Interviewer: The target is small ribosomal subunit protein bS6, from Cyanophyceae.

Its sequence: MSHSYELVYILRPDLTEEQVQQVVNKYRDLLIEQKAEDVQIKIWGKRRLAYPIAKHQDGTYVQVNYTGDGTQVAPVERAMRLSDEVIRYLTIKLEEKKSAAKASESAQADKAEV

The starting nanobody: QGQLVESGGGLVQPGGSLRLSCADAGSFSDDDILAWYRQAPGKERELVARIWFGDNTYYADFVKGRFTISRDNAKSTLYLQMNSLKPEDTAMYYCARFPLGRGGSATYWGQGTRVTVSA

This is the structural model for those sequences.
Amino acid sequence: MSHSYELVYILRPDLTEEQVQQVVNKYRDLLIEQKAEDVQIKIWGKRRLAYPIAKHQDGTYVQVNYTGDGTQVAPVERAMRLSDEVIRYLTIKLEEKKSAAKASESAQADKAEV
Amino acid sequence: QGQLVESGGGLVQPGGSLRLSCADAGSFSDDDILAWYRQAPGKERELVARIWFGDNTYYADFVKGRFTISRDNAKSTLYLQMNSLKPEDTAMYYCARFPLGRGGSATYWGQGTRVTVSA
């Protein structure tokens, strides 16, 4: 069963712009390795946190949207939980896509309706 | 944080409108993701819309153009304006709050408000 997913994560504020991009690329590559499709990334930049996290008052917010069957969520979140760079993360399951068995046949029809 | 409480459901004719509200005794954080979900009898719960940072919105394809999600952080209230309602919109509607958190953050759900669209 294929769904749209949204991953939001917050990076330490003391990373350089180059380091931020390296971390973003790492998790993008992990998603692709886990067979995610249509991976789209927005880096929202440094923002004031609603509450301090590990004495940080700010963090860099990153939004990632992808299509997958849900098997991507656990390994990506585990990698983030073990990282020194990610101070918060959250994955939301958005909406169902057509079944994988019929995805190739109906993908053209779905695109015509979008 | 408190309990999410939905209101505004009811019985409405096809083509009608309803405005759902969801209130929390606590405060919404700007970076909370707030959402409406629905569940029709015999079906899985499905996303209707979510809002993040006040104006970053996402709508499921089946509701595009008919529903509008909005939030008022000063009142700790989430809204769903539903227009052009169809019988297939009949469901229990739930408010959800997804706080950002590291490892095991809880999702908060309301008790639901029923929407029935019937002639």
């Amino acid at each position: 069963m294929s769904h749209s997913y949204e991953l939001v994560y917050i990076l330490r504020p003391d990373l350089t712009e180059e380091q931020v991009q390296q971390v973003v690329n790492k998790y993008r590559d992990l998603l692709i390795e886990q067979k995610a499709e249509d991976v789209q990334i927005k880096i929202w930049g440094k923002r004031r946190l609603a509450y301090p996290i590990a004495k940080h008052q700010d963090g860099t917010y990153v939004q990632v949207n992808y299509t997958g069957d849900g098997t991507q969520v656990a390994p990506v979140e585990r990698a983030m939980r073990l990282s020194d760079e990610v101070i918060r993360y959250l994955t939301i399951k958005l909406e169902e896509k057509k079944s994988a068995a019929k995805a190739s046949e109906s993908a053209q029809a779905d695109k015509a309706e979008v | 944080q408190g309990q999410l409480v939905e209101s505004g459901g009811g019985l409405v004719q096809p083509g009608g409108s309803l405005r759902l509200s969801c209130a929390d005794a606590g405060s919404f954080s700007d970076d909370d993701i707030l959402a409406w979900y629905r569940q029709a009898p015999g079906k899985e719960r499905e996303l209707v819309a979510r809002i993040w940072f006040g104006d970053n919105t996402y709508y499921a394809d089946f509701v595009k153009g008919r529903f509008t999600i909005s939030r008022d952080n000063a009142k700790s209230t989430l809204y769903l304006q539903m227009n052009s309602l169809k019988p297939e919109d009949t469901a229990m509607y739930y408010c959800a709050r997804f706080p950002l958190g590291r490892g095991g953050s809880a999702t908060y759900w309301g008790q639901g408000t029923r929407v029935t669209v019937s002639a």

Designer: Every structure and binding outcome here is a computed prediction, not a measurement.

Interviewer: Numbering sequentially along each chain, the first round introduces G101W in the binder's CDR3. What happens to binding?

Designer: Predicted binding stays about level. Gly101 only grazes target Arg88, whereas the tryptophan rests against target Tyr51. Elsewhere, the binder's Asp61 loses its backbone hydrogen bond to target Glu95, and its Phe98 leaves target Leu90, perhaps cancelling the gain. The starting design remains the incumbent.

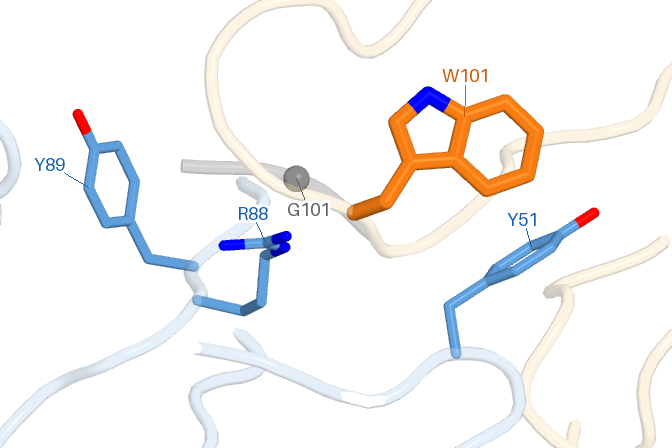
G101W near target Tyr51, Arg88 and Tyr89, with the old residue gray, the new one orange and the target's residues blue. Each close-up shows one of several predicted models, with close polar atoms joined by dashes; a bond that most other predictions lack is treated as absent in the text.

Interviewer: Does N56D, in CDR2, undermine what the incumbent does well?

Designer: No, it is predicted to build on it, and it is carried forward. Asn56 hydrogen-bonds to target Gln63, while the aspartate lies against target Trp44. It also brings a negative charge near target Glu6, so the contacts don't readily explain the gain.

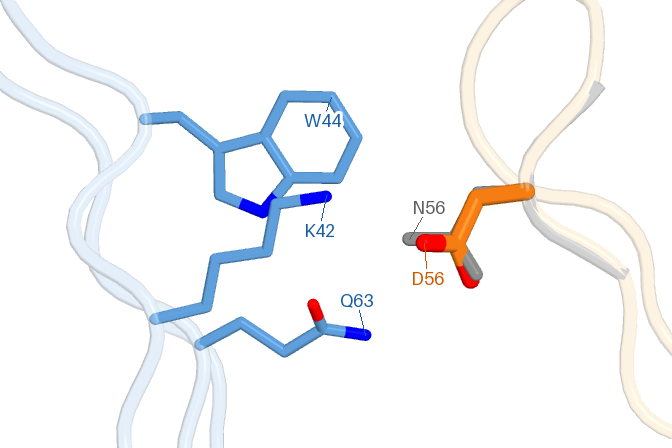
N56D with target Lys42, Trp44 and Gln63, the old binder laid onto the new pose.

Interviewer: What's the effect of I33L, Y59V and G101A, one in each CDR?

Designer: Negative, by prediction, so the incumbent stays. The pose shifts, and residue 33 trades target Val8 for Leu90 while keeping Ile92. Val59 loses a faint contact with target Glu95, and Ala101 lacks the backbone hydrogen bond that the incumbent's glycine makes with target Tyr89. No single substitution can be blamed.

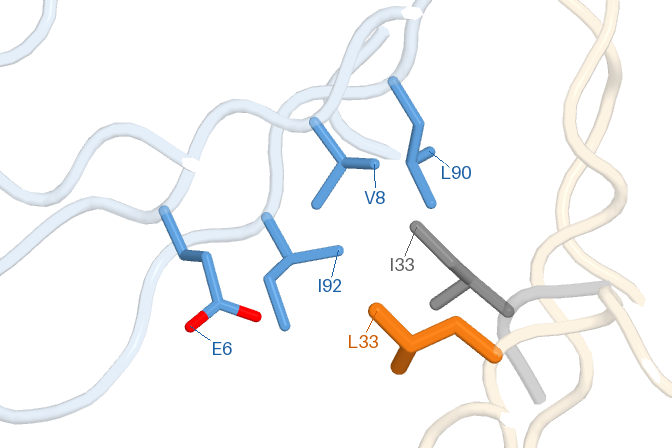
I33L among target Glu6, Val8, Leu90 and Ile92.

Interviewer: Suppose Y58H goes into CDR2, with L100R and G101A in CDR3. What happens?

Designer: Predicted binding falls sharply, and all are dropped. In the incumbent, Tyr58 contacts target Leu94 and Glu95, Gly101 bonds to target Tyr89, and Leu100 nestles among target Val8, Ile10, Tyr61 and Leu90. A charge in that greasy patch is plausibly costly, but the variant has no reliable pose to inspect.

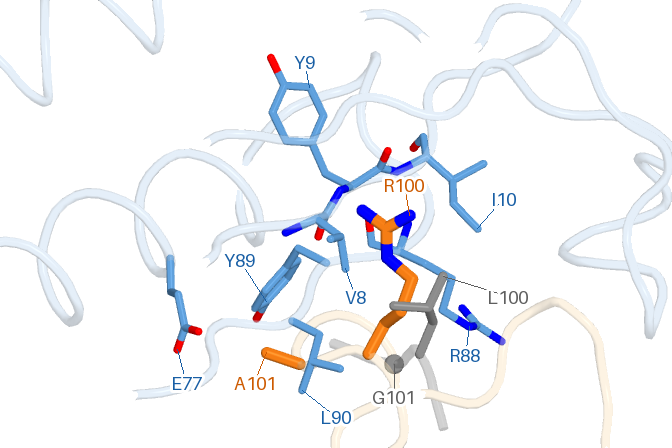
L100R and G101A laid onto the earlier pose, near target Val8, Ile10, Tyr89 and Leu90.

Interviewer: Do F98L, R102L and G103V, all in CDR3, undermine the incumbent?

Designer: Yes, severely in the prediction, so it stands. Its Phe98 sits against target Ile92, its Arg102 hydrogen-bonds to the backbone of target Arg81 and Val86, and its Gly103 backbone bonds to target Tyr89. In the shifted pose, all three replacements merely brush the target. Extra hydrophobic side chains seem a poor exchange for those specific contacts.

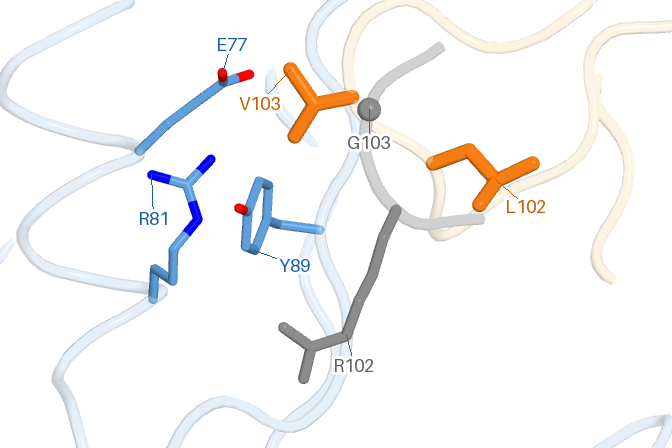
R102L and G103V with target Glu77, Arg81 and Tyr89, the old binder laid onto the new pose.

Interviewer: And the effect of P99A alone, in CDR3?

Designer: Neutral, as modelled, and it isn't kept. Either residue only skims target Leu90. New contacts appear elsewhere, including a hydrogen bond from framework Tyr37 to the backbone of target Lys93, without a clear benefit.

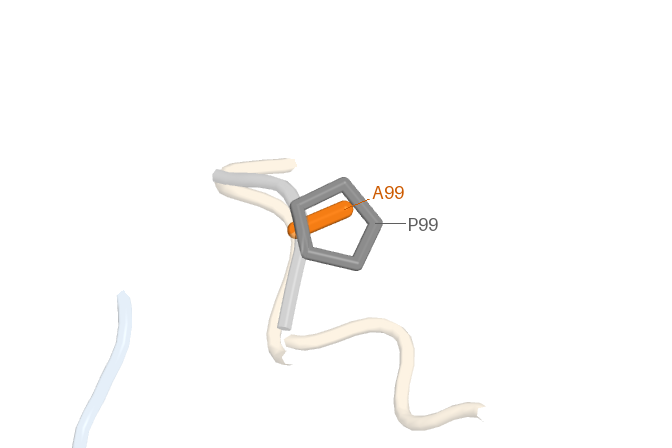
P99A, with no target residue close enough to be drawn.

Interviewer: What happens with W52L in CDR2, plus G101Q and R102A in CDR3?

Designer: Predicted binding holds roughly steady, leaving the incumbent in place. Leu52 keeps target Val8 and Gln63 but loses Trp44 and Tyr61. The pose shifts, and CDR3 gives up hydrogen bonds to target Arg81, Val86 and Tyr89. Instead, Gln101 settles against the target loop around Ala50 and Tyr51, and Ala102's backbone also bonds to that tyrosine. The new contacts may offset the losses.

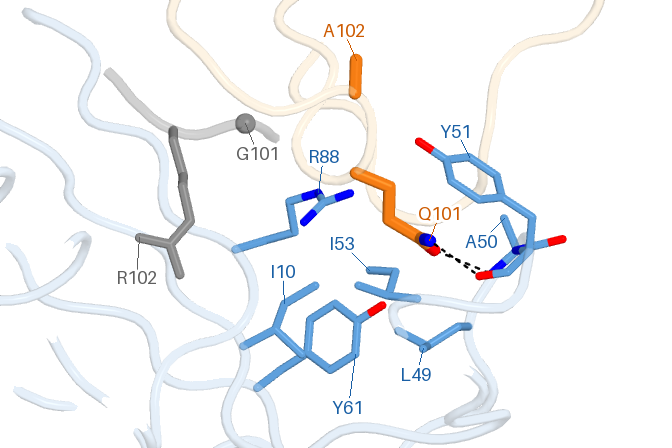
G101Q and R102A near target Ala50, Tyr51, Ile53 and Arg88, the old binder laid onto the new pose.

Interviewer: Do D31Y, F53W and G101Y, spread across the three CDRs, undermine the incumbent?

Designer: Yes, predicted binding is far weaker, and none is kept. The incumbent's Asp31 hydrogen-bonds to target Tyr61, its Phe53 fits against target Trp44, Arg47 and Tyr61, and its Gly101 pairs with the target backbone. Three bulkier residues may overcrowd the interface, though the variant can't be placed with confidence.

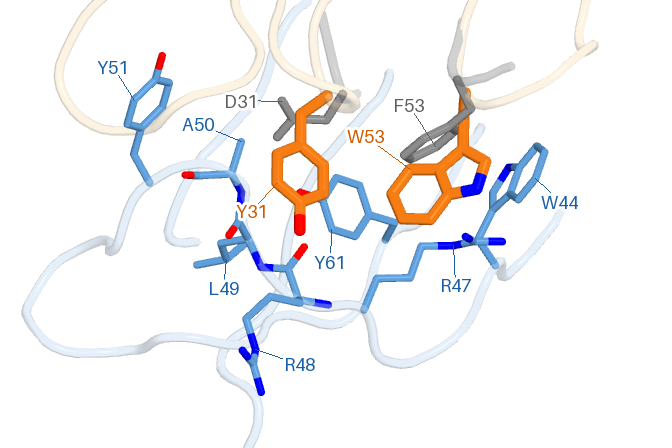
D31Y and F53W laid onto the earlier pose, near target Trp44, Arg47 and Tyr61.

Interviewer: What does R50L do in CDR2?

Designer: Negative, and strongly so in the prediction. Arg50 forms a salt bridge with target Glu6, which leucine cannot do, and no dependable pose emerges. Because this substitution comes alone, it suggests that the charge pair anchors the interface. Arg50 stays.

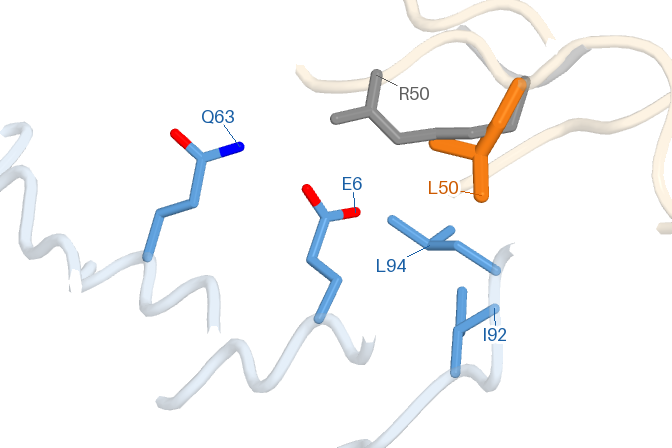
R50L laid onto the earlier pose, with target Glu6, Gln63, Ile92 and Leu94.

Interviewer: Next come D31Y, D56S and F98M, again one per CDR. What happens to binding?

Designer: It is predicted to decrease, so the incumbent holds. Tyr31 exchanges the hydrogen bond to target Tyr61 for packing against target Ile10 and Leu49. Ser56 hardly reaches target Trp44, while Met98 keeps the contact with target Ile92. Binder Ile33 and Leu100 also lose some packing, so the cost may be shared.

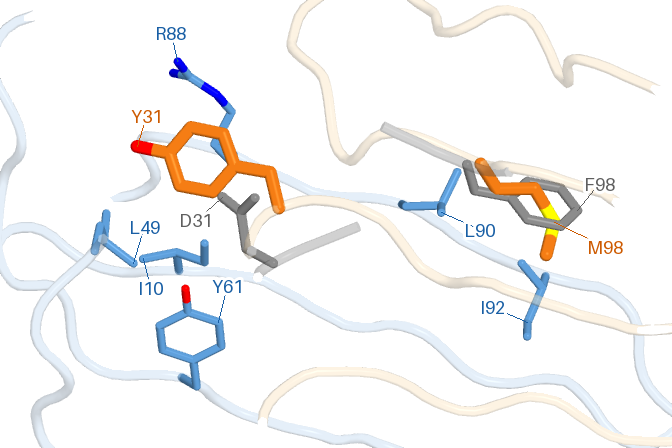
D31Y and F98M near target Ile10, Leu49, Tyr61 and Ile92, the old binder laid onto the new pose.

Interviewer: Does Y58R in CDR2, with P99A and S105G in CDR3, undermine the incumbent?

Designer: No, predicted binding improves, and this becomes the incumbent. Like the tyrosine, Arg58 lies against target Leu94, but it turns a hydrogen bond with target Glu95 into a salt bridge and also bonds to target Ser4. Ser105 has no stable contact, whereas Gly105 pairs with the backbone of target Tyr89. Framework Tyr37 reaches the backbone of target Lys93. Since P99A alone is neutral, the other two are likelier contributors.

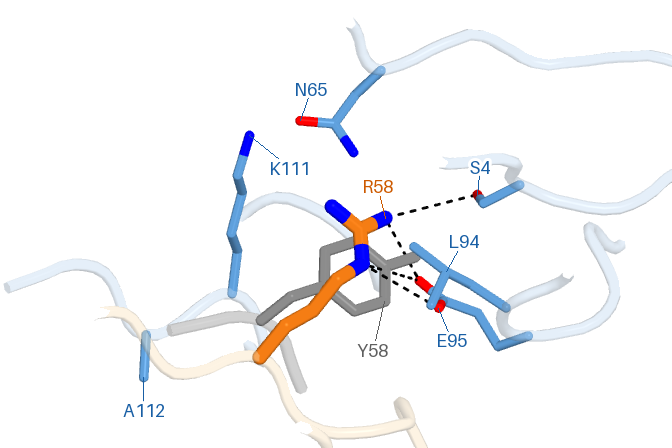
Y58R near target Ser4, Asn65, Leu94 and Glu95.

Interviewer: What's the effect of F53V, in CDR2?

Designer: Negative, as computed, so Phe53 stays. Its ring spans target Trp44, Arg47 and Tyr61, while valine reaches only the arginine. The smaller side chain probably leaves those two aromatics uncovered.

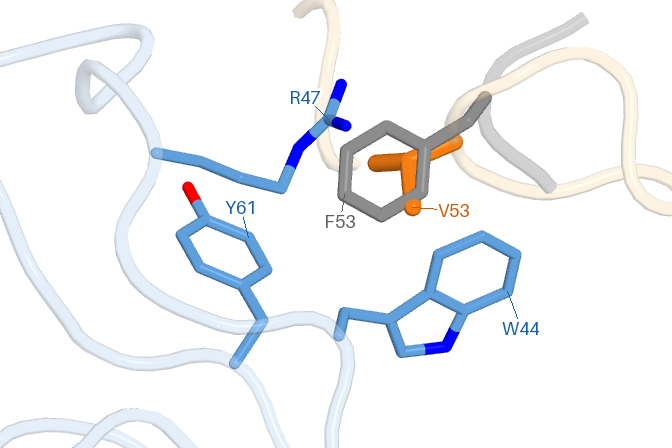
F53V with target Trp44, Arg47 and Tyr61.

Interviewer: Take S29A in CDR1, with R102K and G103E in CDR3. What happens?

Designer: Predicted binding increases, and all three are carried forward. Residues 29 and 102 make only glancing contacts, before and after. The clearest change is at 103, where glycine brushes target Tyr89 but glutamate lies against target Arg81. Opposite charges may help, though no salt bridge is modelled and the substitution isn't isolated.

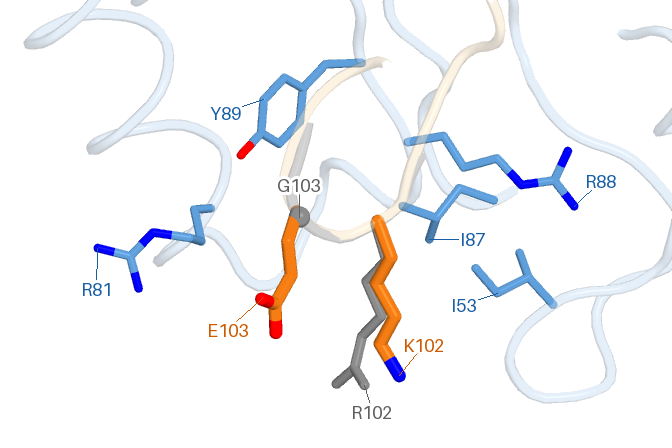
R102K and G103E near target Arg81, Ile87, Arg88 and Tyr89.

Interviewer: Does I33H in CDR1, with L100R and K102W in CDR3, undermine that incumbent?

Designer: Yes, heavily, by prediction, and they are discarded. Lys102 is peripheral, but Ile33 covers target Val8, Leu90 and Ile92, and Leu100 shares that hydrophobic surface. Polar replacements probably suit it poorly. Once again a variant containing L100R has no trustworthy pose, but once again other substitutions accompany it.

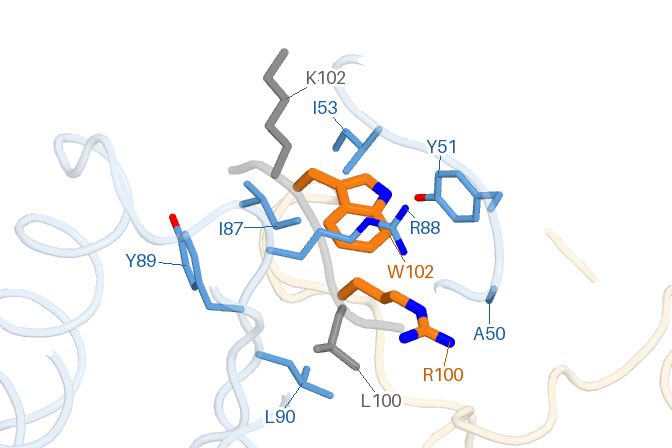
L100R and K102W laid onto the earlier pose, near target Tyr51, Arg88, Tyr89 and Leu90.

Interviewer: And R50Q in CDR2?

Designer: Negative, by a wide predicted margin, so Arg50 is retained. Glutamine still hydrogen-bonds to target Glu6, and binder Arg58 picks up a salt bridge to it, yet packing on target Tyr61, Leu90 and Leu94 is reduced. Taken with R50L, this suggests that position 50 needs arginine's charge or reach, beyond mere polarity.

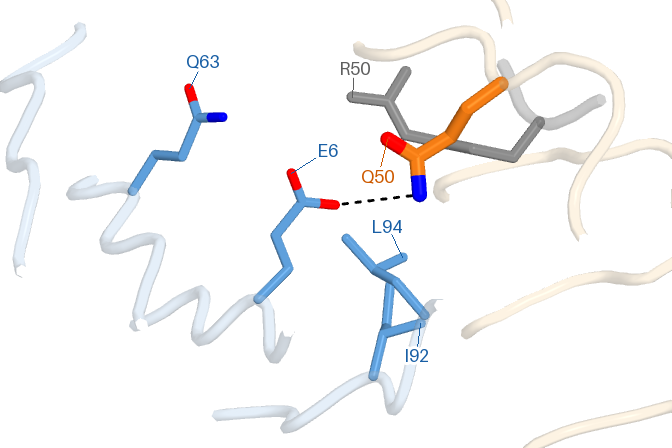
R50Q with target Glu6, Gln63, Ile92 and Leu94.

Interviewer: What happens with F98R, A99P and K102R in CDR3?

Designer: Expected binding drops steeply, and the incumbent stands. The variant has no convincing pose. Pro99 and Arg102 restore earlier residues at lightly contacting positions, so suspicion falls on F98R, which puts a charge where a ring covers target Leu90 and Ile92. That remains an inference.

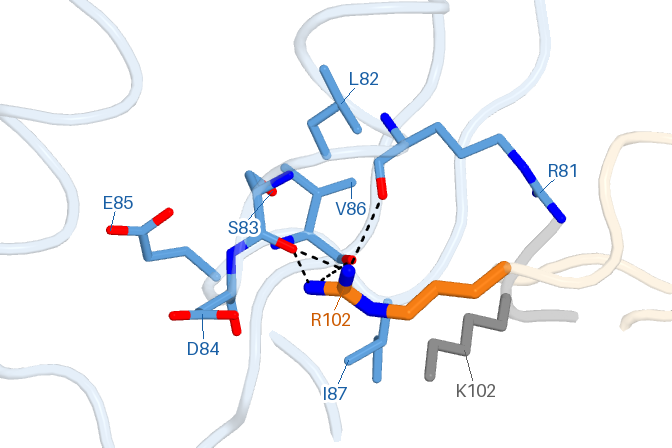
K102R near the target stretch from Arg81 to Ile87.

Interviewer: Which design is best overall?

Designer: The one carrying S29A, N56D, Y58R, P99A, R102K, G103E and S105G. It is predicted to bind far better than the start, with a confidently modelled interface.

Its sequence: QGQLVESGGGLVQPGGSLRLSCADAGSFADDDILAWYRQAPGKERELVARIWFGDDTRYADFVKGRFTISRDNAKSTLYLQMNSLKPEDTAMYYCARFALGKEGGATYWGQGTRVTVSA

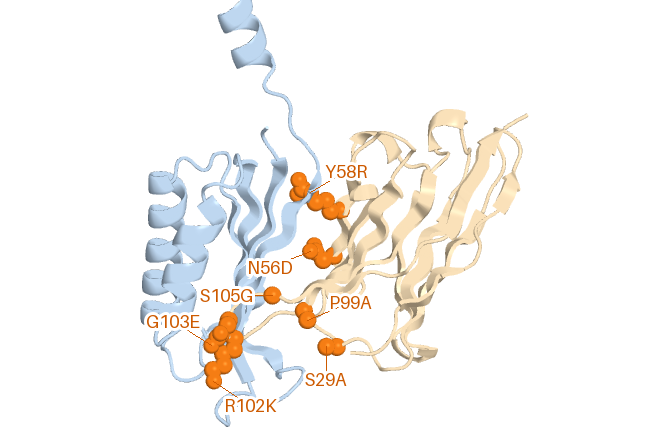
The whole final complex, with the target pale blue, the binder pale orange and side chains that differ from the start as orange spheres.

Interviewer: So what does this target want from a binder?

Designer: The predictions favor hydrophobic side chains at binder positions 33, 98 and 100, covering Val8, Ile10, Leu90 and Ile92 on the target's strands. Beside them, they favor phenylalanine at 53 against target Trp44 and Tyr61. Binder Trp52 shares that surface, though leucine is tolerated there in one combination.

They also favor arginine at 50 facing target Glu6, and aspartate at 56 beside target Trp44. Arginine at 58 facing target Glu95, glutamate at 103 by target Arg81 and glycine at 105 bonding to target Tyr89 appear helpful, each only as part of a group. Position 101 is more permissive.

They argue against replacing Arg50 with a neutral residue or shrinking Phe53. Less certainly, they disfavor adding several bulky aromatics at once, or putting charges at 98 or 100, over the target's hydrophobic patch.